# Mutating a minibinder against Glycomyces MutT

The starting design is a 64-residue minibinder that lays a small β-sheet against its target, the 8-oxo-dGTP pyrophosphatase MutT, a NUDIX enzyme from Glycomyces.

Target sequence: MTDIEAETGAVLRIAARILLLDQHDTVLHIGGNPCMDGVVRWFTPGGGVDPGETIADAASRELLEETGLRVGPEALGRPVGYGVFTGFPEGRLFVQKNWYFFHRTERFTPRLHSDIAYEQKFGFDWLPVDRCGSSDGMVRPGLLVDLVKRLRDGDIPPEPVSIGGSFSPRFVD

Starting binder sequence: MSEEEKEKAREEIKKRLTKYFPEKKELIESVRYVPFSNGFIVELKNGEEYKAYLINNRIFLFEL

Backbone model:
């Protein structure tokens, strides 16, 4: 990864995401229009880990900021999964490792606590497990769906499972 | 990227990766642009998938 930074100025980021499951076996997603193409894309709550935070701290903070639900990092526990997202916004390679936390909740009406988040959000939706990660930014949403089905059924992985992607690229000239 | 730039990048990625992957074993099924990531999904006939970026005349290839 250091070589990729030197060659491209790539942004390497660690993020936390929350698989928030309600009593109807649906998972909270936040809508957005990140491509500015009029197509709403749905994302689990989450964001980057700030300096001085653990990934659980970041998950707790992002959950509160994006949904209004207050869950402490100890209650979120350890991650249940991880995956890598890549992108090339504005001419800089972006490589983000997402750590996924799982939490059960009674359904509630989410509310954003940050005005900065308004510009790209199109509200909230509770999606069936089969539709988790259905945005076109994930190439293999089936792996996330499989993880969420396992979690729904009370089967918590002893170690975080991969939902795809690699943090290190190969180079082809 | 403009539509012309996308098509040019897609063609170049396909050309170079065809040489990179063993022809009969890992033939390329498709190369498609993904707007959300501004990158390309490369699918092989054997089911393997990669995400590719053409940056400064080099392909960066991430496993999926």
């Amino acid at each position: 990864m250091t070589d990729i930074e030197a060659e491209t100025g790539a942004v390497l980021r660690i993020a936390a995401r929350i698989l928030l499951l309600d009593q109807h076996d649906t998972v909270l997603h936040i809508g957005g229009n990140p491509c500015m193409d009029g197509v709403v894309r749905w994302f689990t709550p989450g964001g980057g880990v700030d300096p001085g935070e653990t990934i659980a701290d970041a998950a707790s903070r992002e959950l509160l900021e994006e949904t209004g639900l207050r869950v402490g990092p100890e209650a979120l526990g350890r991650p249940v999964g991880y995956g890598v997202f890549t992108g090339f916004p504005e001419g800089r390679l972006f490589v983000q490792k997402n750590w996924y936390f799982f939490h059960r909740t009674e359904r509630f009406t989410p509310r954003l606590h940050s005005d900065i988040a308004y510009e790209q959000k199109f509200g909230f939706d509770w999606l069936p497990v089969d539709r988790c990660g259905s945005s076109d930014g994930m190439v293999r949403p089936g792996l996330l769906v499989d993880l969420v089905k396992r979690l729904r059924d009370g089967d918590i992985p002893p170690e975080p499972v991969s939902i795809g992607g690699s943090f290190s690229p190969r180079f082809v000239d | 990227m403009s539509e012309e730039e996308k098509e040019k990048a897609r063609e170049e990625i396909k050309k170079r990766l065809t040489k990179y992957f063993p022809e009969k074993k890992e033939l390329i099924e498709s190369v498609r642009y993904v707007p959300f990531s501004n990158g390309f999904i490369v699918e092989l006939k054997n089911g393997e998938e990669y995400k590719a970026y053409l940056i400064n005349n080099r392909i960066f290839l991430f496993e999926l």

All structures and binding outcomes here come from prediction, and none has been measured.

The binder's fourth strand runs along the target's C-terminal segment, with binder I59, L61 and E63 making backbone hydrogen bonds to target V172, R170 and S166. Binder L17 and Y20, on the first helix, also cover target V172. Binder Y53, I55 and F62 share a largely hydrophobic patch around target T86, F88 and L93, while binder F36 reaches from a loop toward target P34, F43 and F85.

Each trial mutates the baseline, meaning the best design so far, and is judged against it.

## Trial 1: E63→K

Problem: What follows when E63→K reverses a charge on the binder's fourth strand?

Solution: Predicted affinity is higher, and K63 enters the baseline. The salt bridge to target R170 is lost, as is binder F36's contact with target F85. Lysine keeps the backbone pairing with target S166 and adds a hydrogen bond to that residue, which may secure the end of the strand.

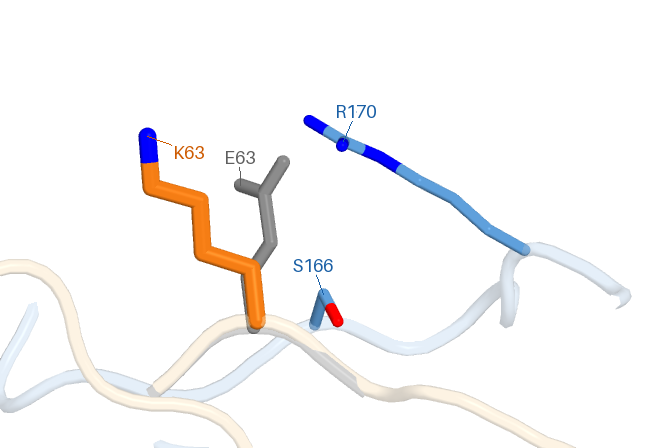
E63→K, with the old side chain in gray, the new one in orange, and target S166 and R170 in blue. Throughout, dashed lines are the polar contacts of just the one model drawn; a bond that most other predictions lack is treated as absent in the text.

## Trial 2: S37→H

Problem: How does S37→H, which puts a ring into a binder loop, fare?

Solution: It is expected to hurt, so S37 stays. Both residues hydrogen-bond to the backbones of target T86 and F88, and binder K51 even gains a bond to target T86. These contacts do not explain the decline.

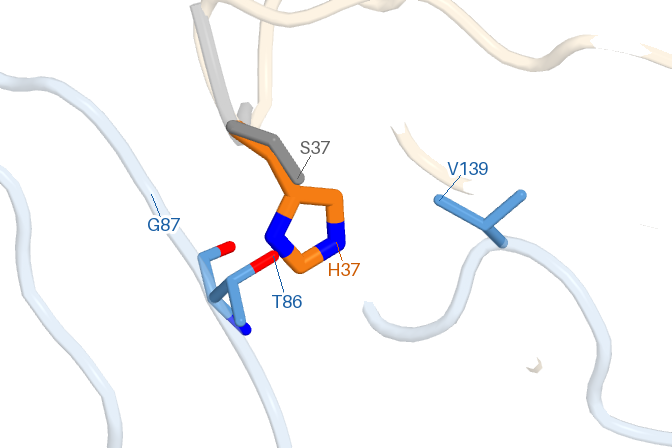
S37→H beside target T86, G87 and V139.

## Trial 3: S2→T

Problem: Does S2→T, near the binder's N-terminus, make a difference?

Solution: Predicted affinity is about the same, and the baseline stands. Neither small polar residue makes lasting contact with the target.

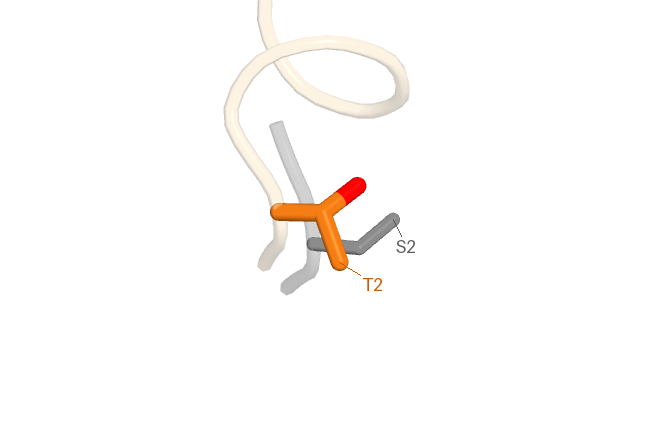
S2→T, with no target residue near enough to show.

## Trial 4: S37→H and F60→V

Problem: What happens when S37→H is paired with F60→V on the binder's fourth strand?

Solution: The pair is expected to help, and both mutations are carried forward. H37 keeps serine's bonds and adds packing and a hydrogen bond to target G137. V60 gives up target I4 but still meets target T8, P169 and F171. Binder F62 leaves target S168, and binder K63 loses its extra bond to target S166.

Since S37→H alone is unfavorable, the gain appears to depend on valine, by itself or together with histidine. Its β-branched shape may suit the strand.

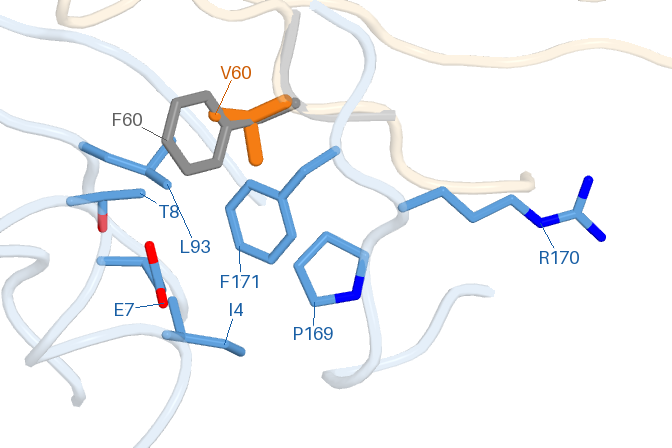
F60→V among target I4, T8, P169 and F171.

## Trial 5: Y20→E

Problem: Y20→E trades an aromatic ring for an acid on the binder's first helix. What is the effect?

Solution: Predicted affinity is lower, so Y20 remains. Glutamate still touches target V172, and binder F21 gains contact with target R170. A plausible cost is that a charged side chain covers the nonpolar valine less well than a ring does.

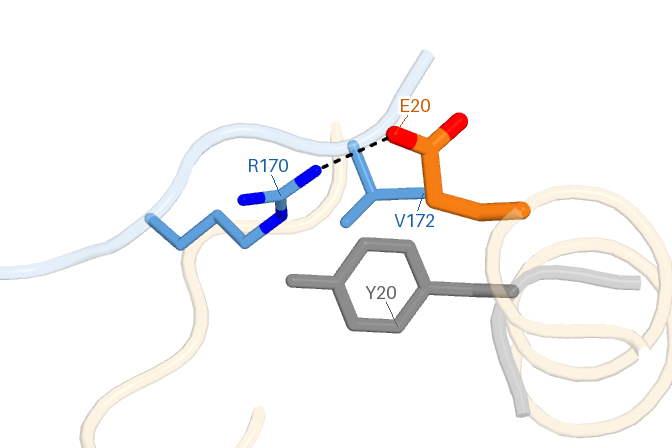
Y20→E next to target R170 and V172.

## Trial 6: R58→M

Problem: What does R58→M do on the binder's fourth strand?

Solution: This mutation is expected to hurt and is dropped. Arginine forms salt bridges with target E7 and D173 while resting against target F171. Methionine touches target E7 and F171 but cannot pair with either acid, which probably explains the result. Binder I59 also loses its packing against target V172.

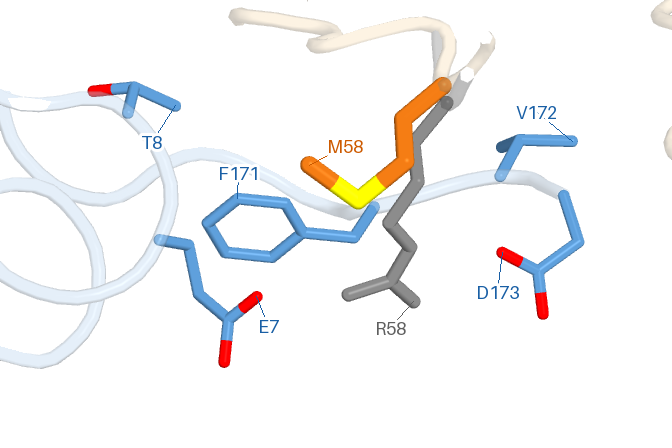
R58→M with target E7, F171 and D173.

## Trial 7: V34→A

Problem: V34→A shortens a side chain on the binder's first strand. How does the design respond?

Solution: Its predicted affinity is higher, and A34 joins the baseline. Neither residue holds a steady contact with the target, so the contacts offer no explanation. An indirect effect on the nearby binder loop is possible.

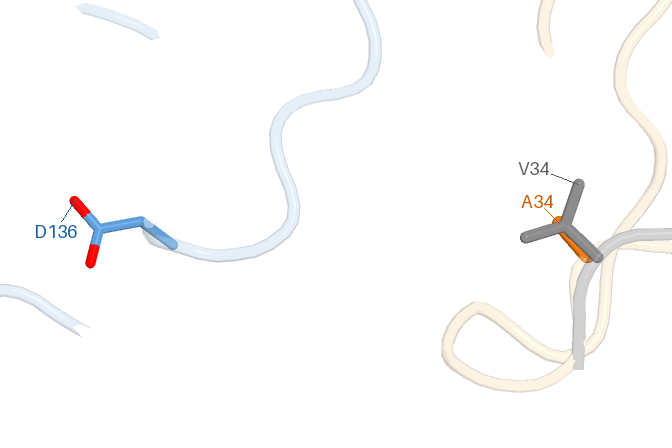
V34→A with target D136.

## Trial 8: K24→E and L64→Q

Problem: What comes of combining K24→E in a binder loop with L64→Q at the binder's C-terminus?

Solution: Predicted affinity hardly moves, and neither is kept. Binder position 24 stays off the interface. Glutamine retains leucine's contact with target V139 but loses the backbone hydrogen bond to target R140. Binder H37 gains contacts with target T86 and G137, perhaps offsetting those lost by binder I41 and K51.

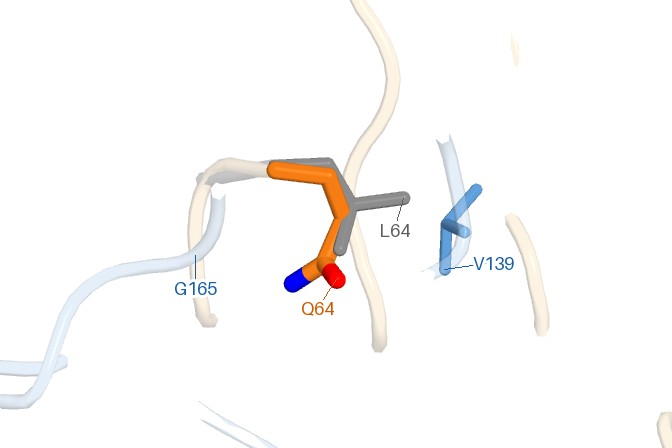
L64→Q near target V139 and G165.

## Trial 9: L64→Q

Problem: How does the binder fare with L64→Q alone?

Solution: The mutation is expected to be neutral, and L64 stays. Glutamine lets go of target V139 and R140 and only grazes target G164 and G165. Binder H37 gains a bond to the backbone of target T86 as binder K51 loses one. The terminal leucine's contacts seem dispensable.

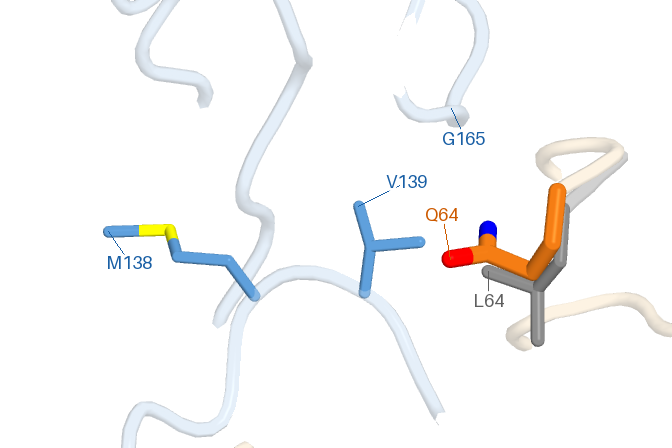
L64→Q alongside target M138, V139 and G165.

## Trial 10: Y20→E

Problem: With A34 in the binder, what does Y20→E do?

Solution: It is expected to hurt, leaving the baseline as it is. Tyrosine here lies against both target R170 and V172, whereas glutamate reaches only V172. Hydrogen bonds from binder R16 to target D173 and from binder L64 to target R140 also disappear. The broad ring may be better at spanning this surface.

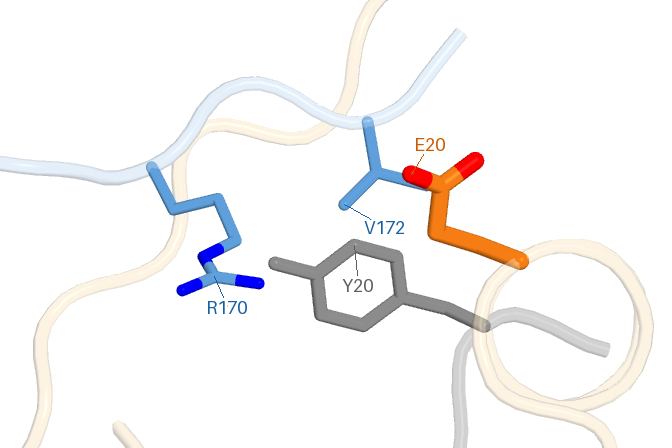
Y20→E facing target R170 and V172.

## Trial 11: I59→L

Problem: I59→L moves a side-chain branch on the binder's fourth strand. What follows?

Solution: Predicted affinity is much lower, and I59 is retained. Leucine preserves both the backbone pairing and the packing with target V172, but the helix contacts change. Binder F21 replaces L17 against target V172, binder Y20 leaves target R170, and binder R16 loses its bond to target D173. Isoleucine's shape may help seat the helix.

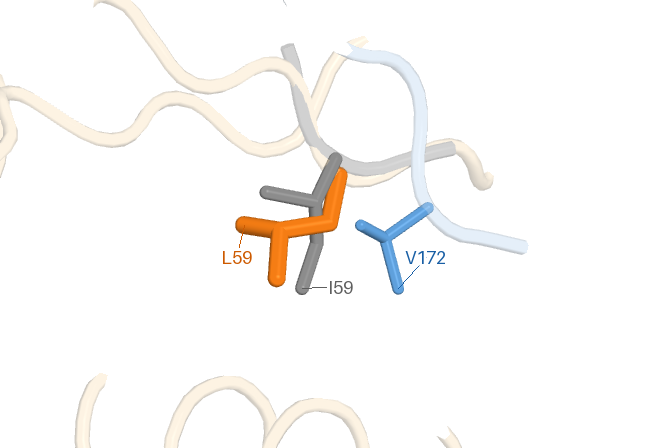
I59→L against target V172.

## Trial 12: R16→M and Y20→E

Problem: What is the joint effect of R16→M and Y20→E on the binder's first helix?

Solution: Together they are expected to hurt badly, and both are discarded. M16 still touches target D173 but no longer bonds to its backbone. E20 gains a salt bridge to target R170, yet binder K63 loses its pairing with target S166, and binder I59 and L64 also shed contacts. The new bridge apparently cannot cover these losses, and R16→M's own share is not isolated.

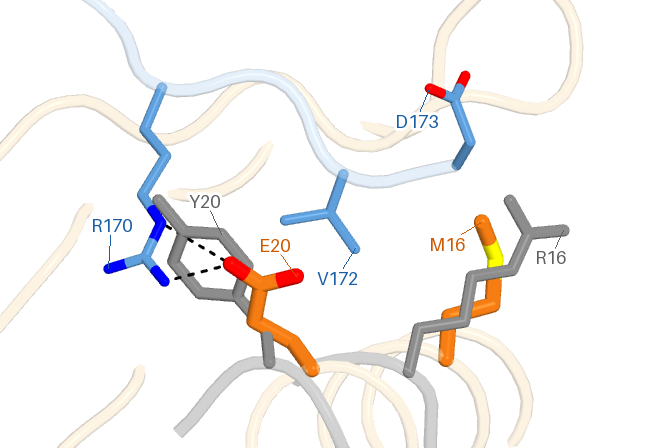
R16→M and Y20→E with target R170, V172 and D173.

## Trial 13: F36→M and L64→Q

Problem: How does F36→M in the binder's loop perform alongside L64→Q?

Solution: Predicted affinity is essentially unchanged, so the baseline holds. Methionine keeps target P34, F43 and F85 while losing target C35, R41 and G137. Q64 only brushes target G164 and G165. A flexible hydrophobic side chain seems able to stand in for the ring, at least in this pairing.

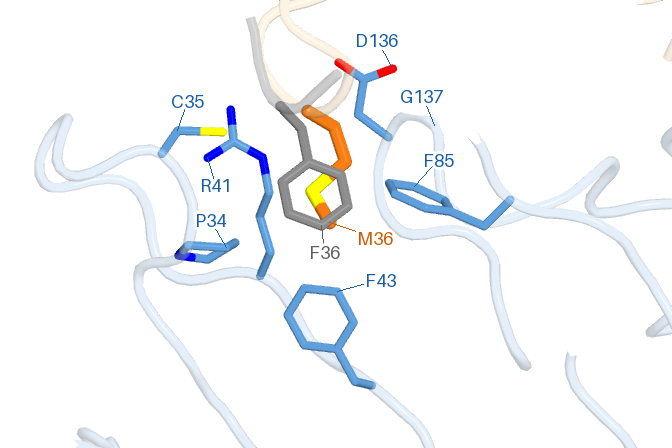
F36→M amid target P34, C35, R41, F43, F85 and G137.

## Trial 14: Y20→E and K24→E

Problem: Y20→E and K24→E both make the binder more negative. What results?

Solution: The design has lower predicted affinity and is set aside. E20 touches target R170 and V172 and forms a salt bridge with R170, while E24 stays clear of the target. Binder L64 loses its bond to target R140. A charge pair again seems a poor substitute for tyrosine.

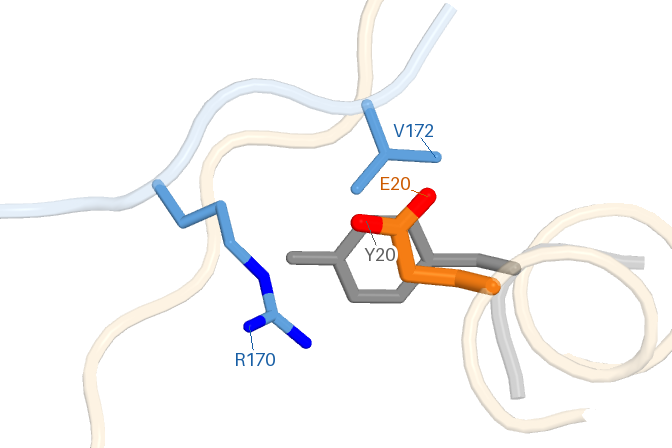
Y20→E shown with target R170 and V172.

## Trial 15: V60→L

Problem: What happens when V60→L lengthens a side chain on the binder's fourth strand?

Solution: Predicted affinity is far lower, so V60 stays. Leucine keeps target P169 and F171 and adds target T8. However, binder L61 stops packing against target R170, and binder R16 and L64 lose their bonds to target D173 and R140. Leucine may fit locally while disturbing how the whole strand sits.

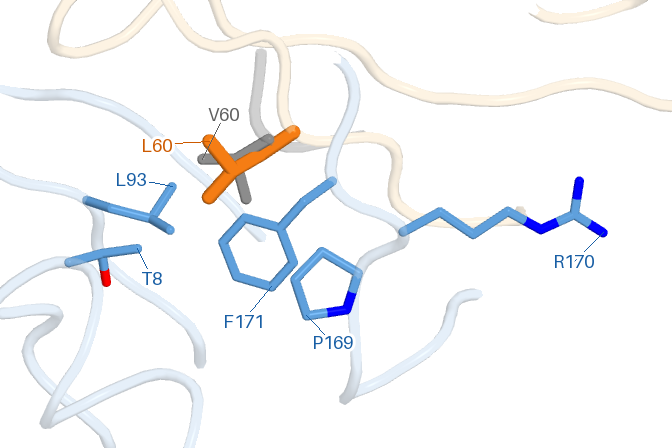
V60→L among target T8, P169, R170 and F171.

## Trial 16: K51→M

Problem: K51→M removes a charge from the binder's third strand. Does it matter?

Solution: It is expected neither to help nor to hurt, and K51 remains. Lysine's hydrogen bonds to target T86 give way to glancing contact with target T86 and V139. Binder Y20 gains a bond to target R170, while binder L64 loses one to target R140. The lysine's bonds may contribute little on balance.

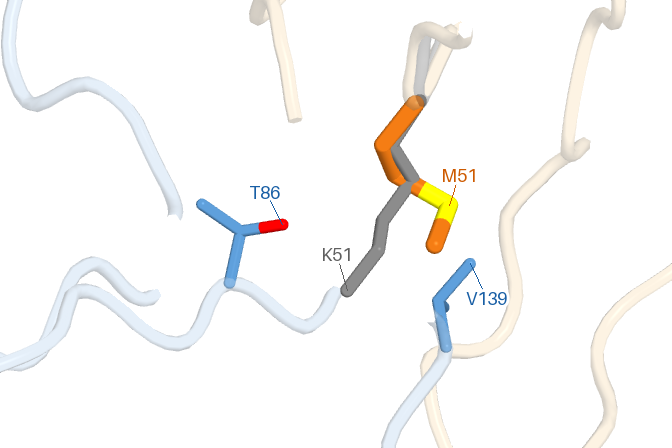
K51→M beside target T86 and V139.

## Trial 17: Y20→R

Problem: How does Y20→R, a positive charge on the binder's first helix, fare?

Solution: It is expected to hurt greatly and is not adopted. Arginine keeps contact with target V172 but places its charge near target R170, where tyrosine packs in the baseline. Binder R16 also loses its bond to target D173. Repulsion probably adds to the cost of removing the ring.

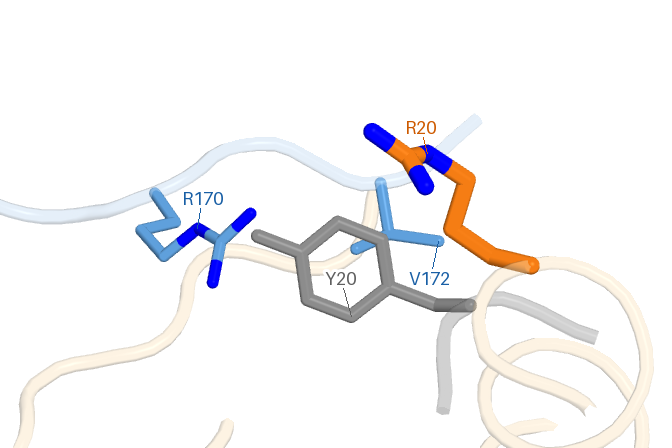
Y20→R near target R170 and V172.

## Trial 18: I55→L

Problem: What does I55→L do on the binder's third strand?

Solution: Leucine gives lower predicted affinity, and I55 is kept. Isoleucine rests on target F88 and L93, whereas leucine keeps F88 but exchanges L93 for target T8. Leaving a hydrophobic partner for a more polar one may account for the drop.

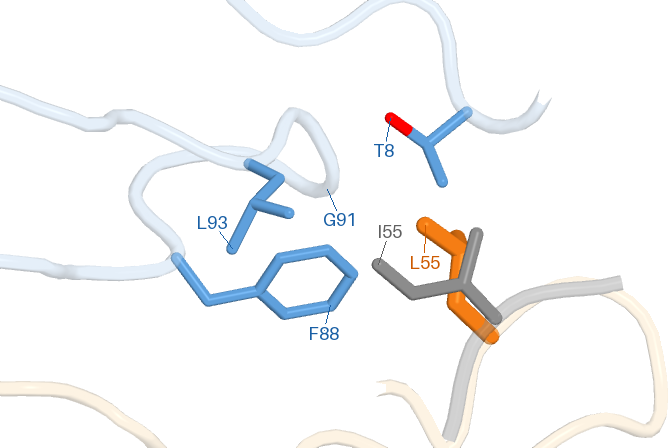
I55→L with target T8, F88 and L93.

## The resulting design

The best design carries V34→A, S37→H, F60→V and E63→K. Its predicted affinity is much higher than that of the starting design, and its interface is modelled with confidence.

Final binder sequence: MSEEEKEKAREEIKKRLTKYFPEKKELIESVRYAPFHNGFIVELKNGEEYKAYLINNRIVLFKL

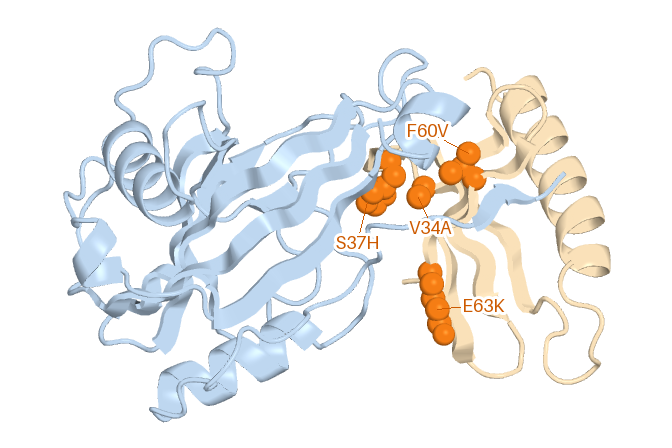
The final complex, with the target in pale blue, the binder in pale orange and the mutated side chains as orange spheres.

## What this target wants from a binder

The predictions favor a strand that pairs through binder positions 59, 61 and 63 with target V172, R170 and S166, with lysine preferred to glutamate at 63. Side-chain shape matters on this sheet. The β-branched binder residues I55, I59 and V60 all outperform leucine, the last two by a wide margin. Binder Y53 and F62 cover the patch around target T86 and L93, though no trial tests them.

Beside the strand, the predictions favor arginine at binder position 58, bridging target E7 and D173, and tyrosine at binder position 20, covering target R170 and V172. Alanine is preferred to valine at binder position 34 for reasons the contacts do not reveal, and binder H37 is supported only in company with V60. Binder positions 36, 51 and 64 tolerate the replacements tried.

The changes to avoid, according to the predictions, are leucine at binder positions 55, 59 and 60, removal of the positive charge at 58, and a charge of either sign in place of the ring at 20, even when it offers a salt bridge.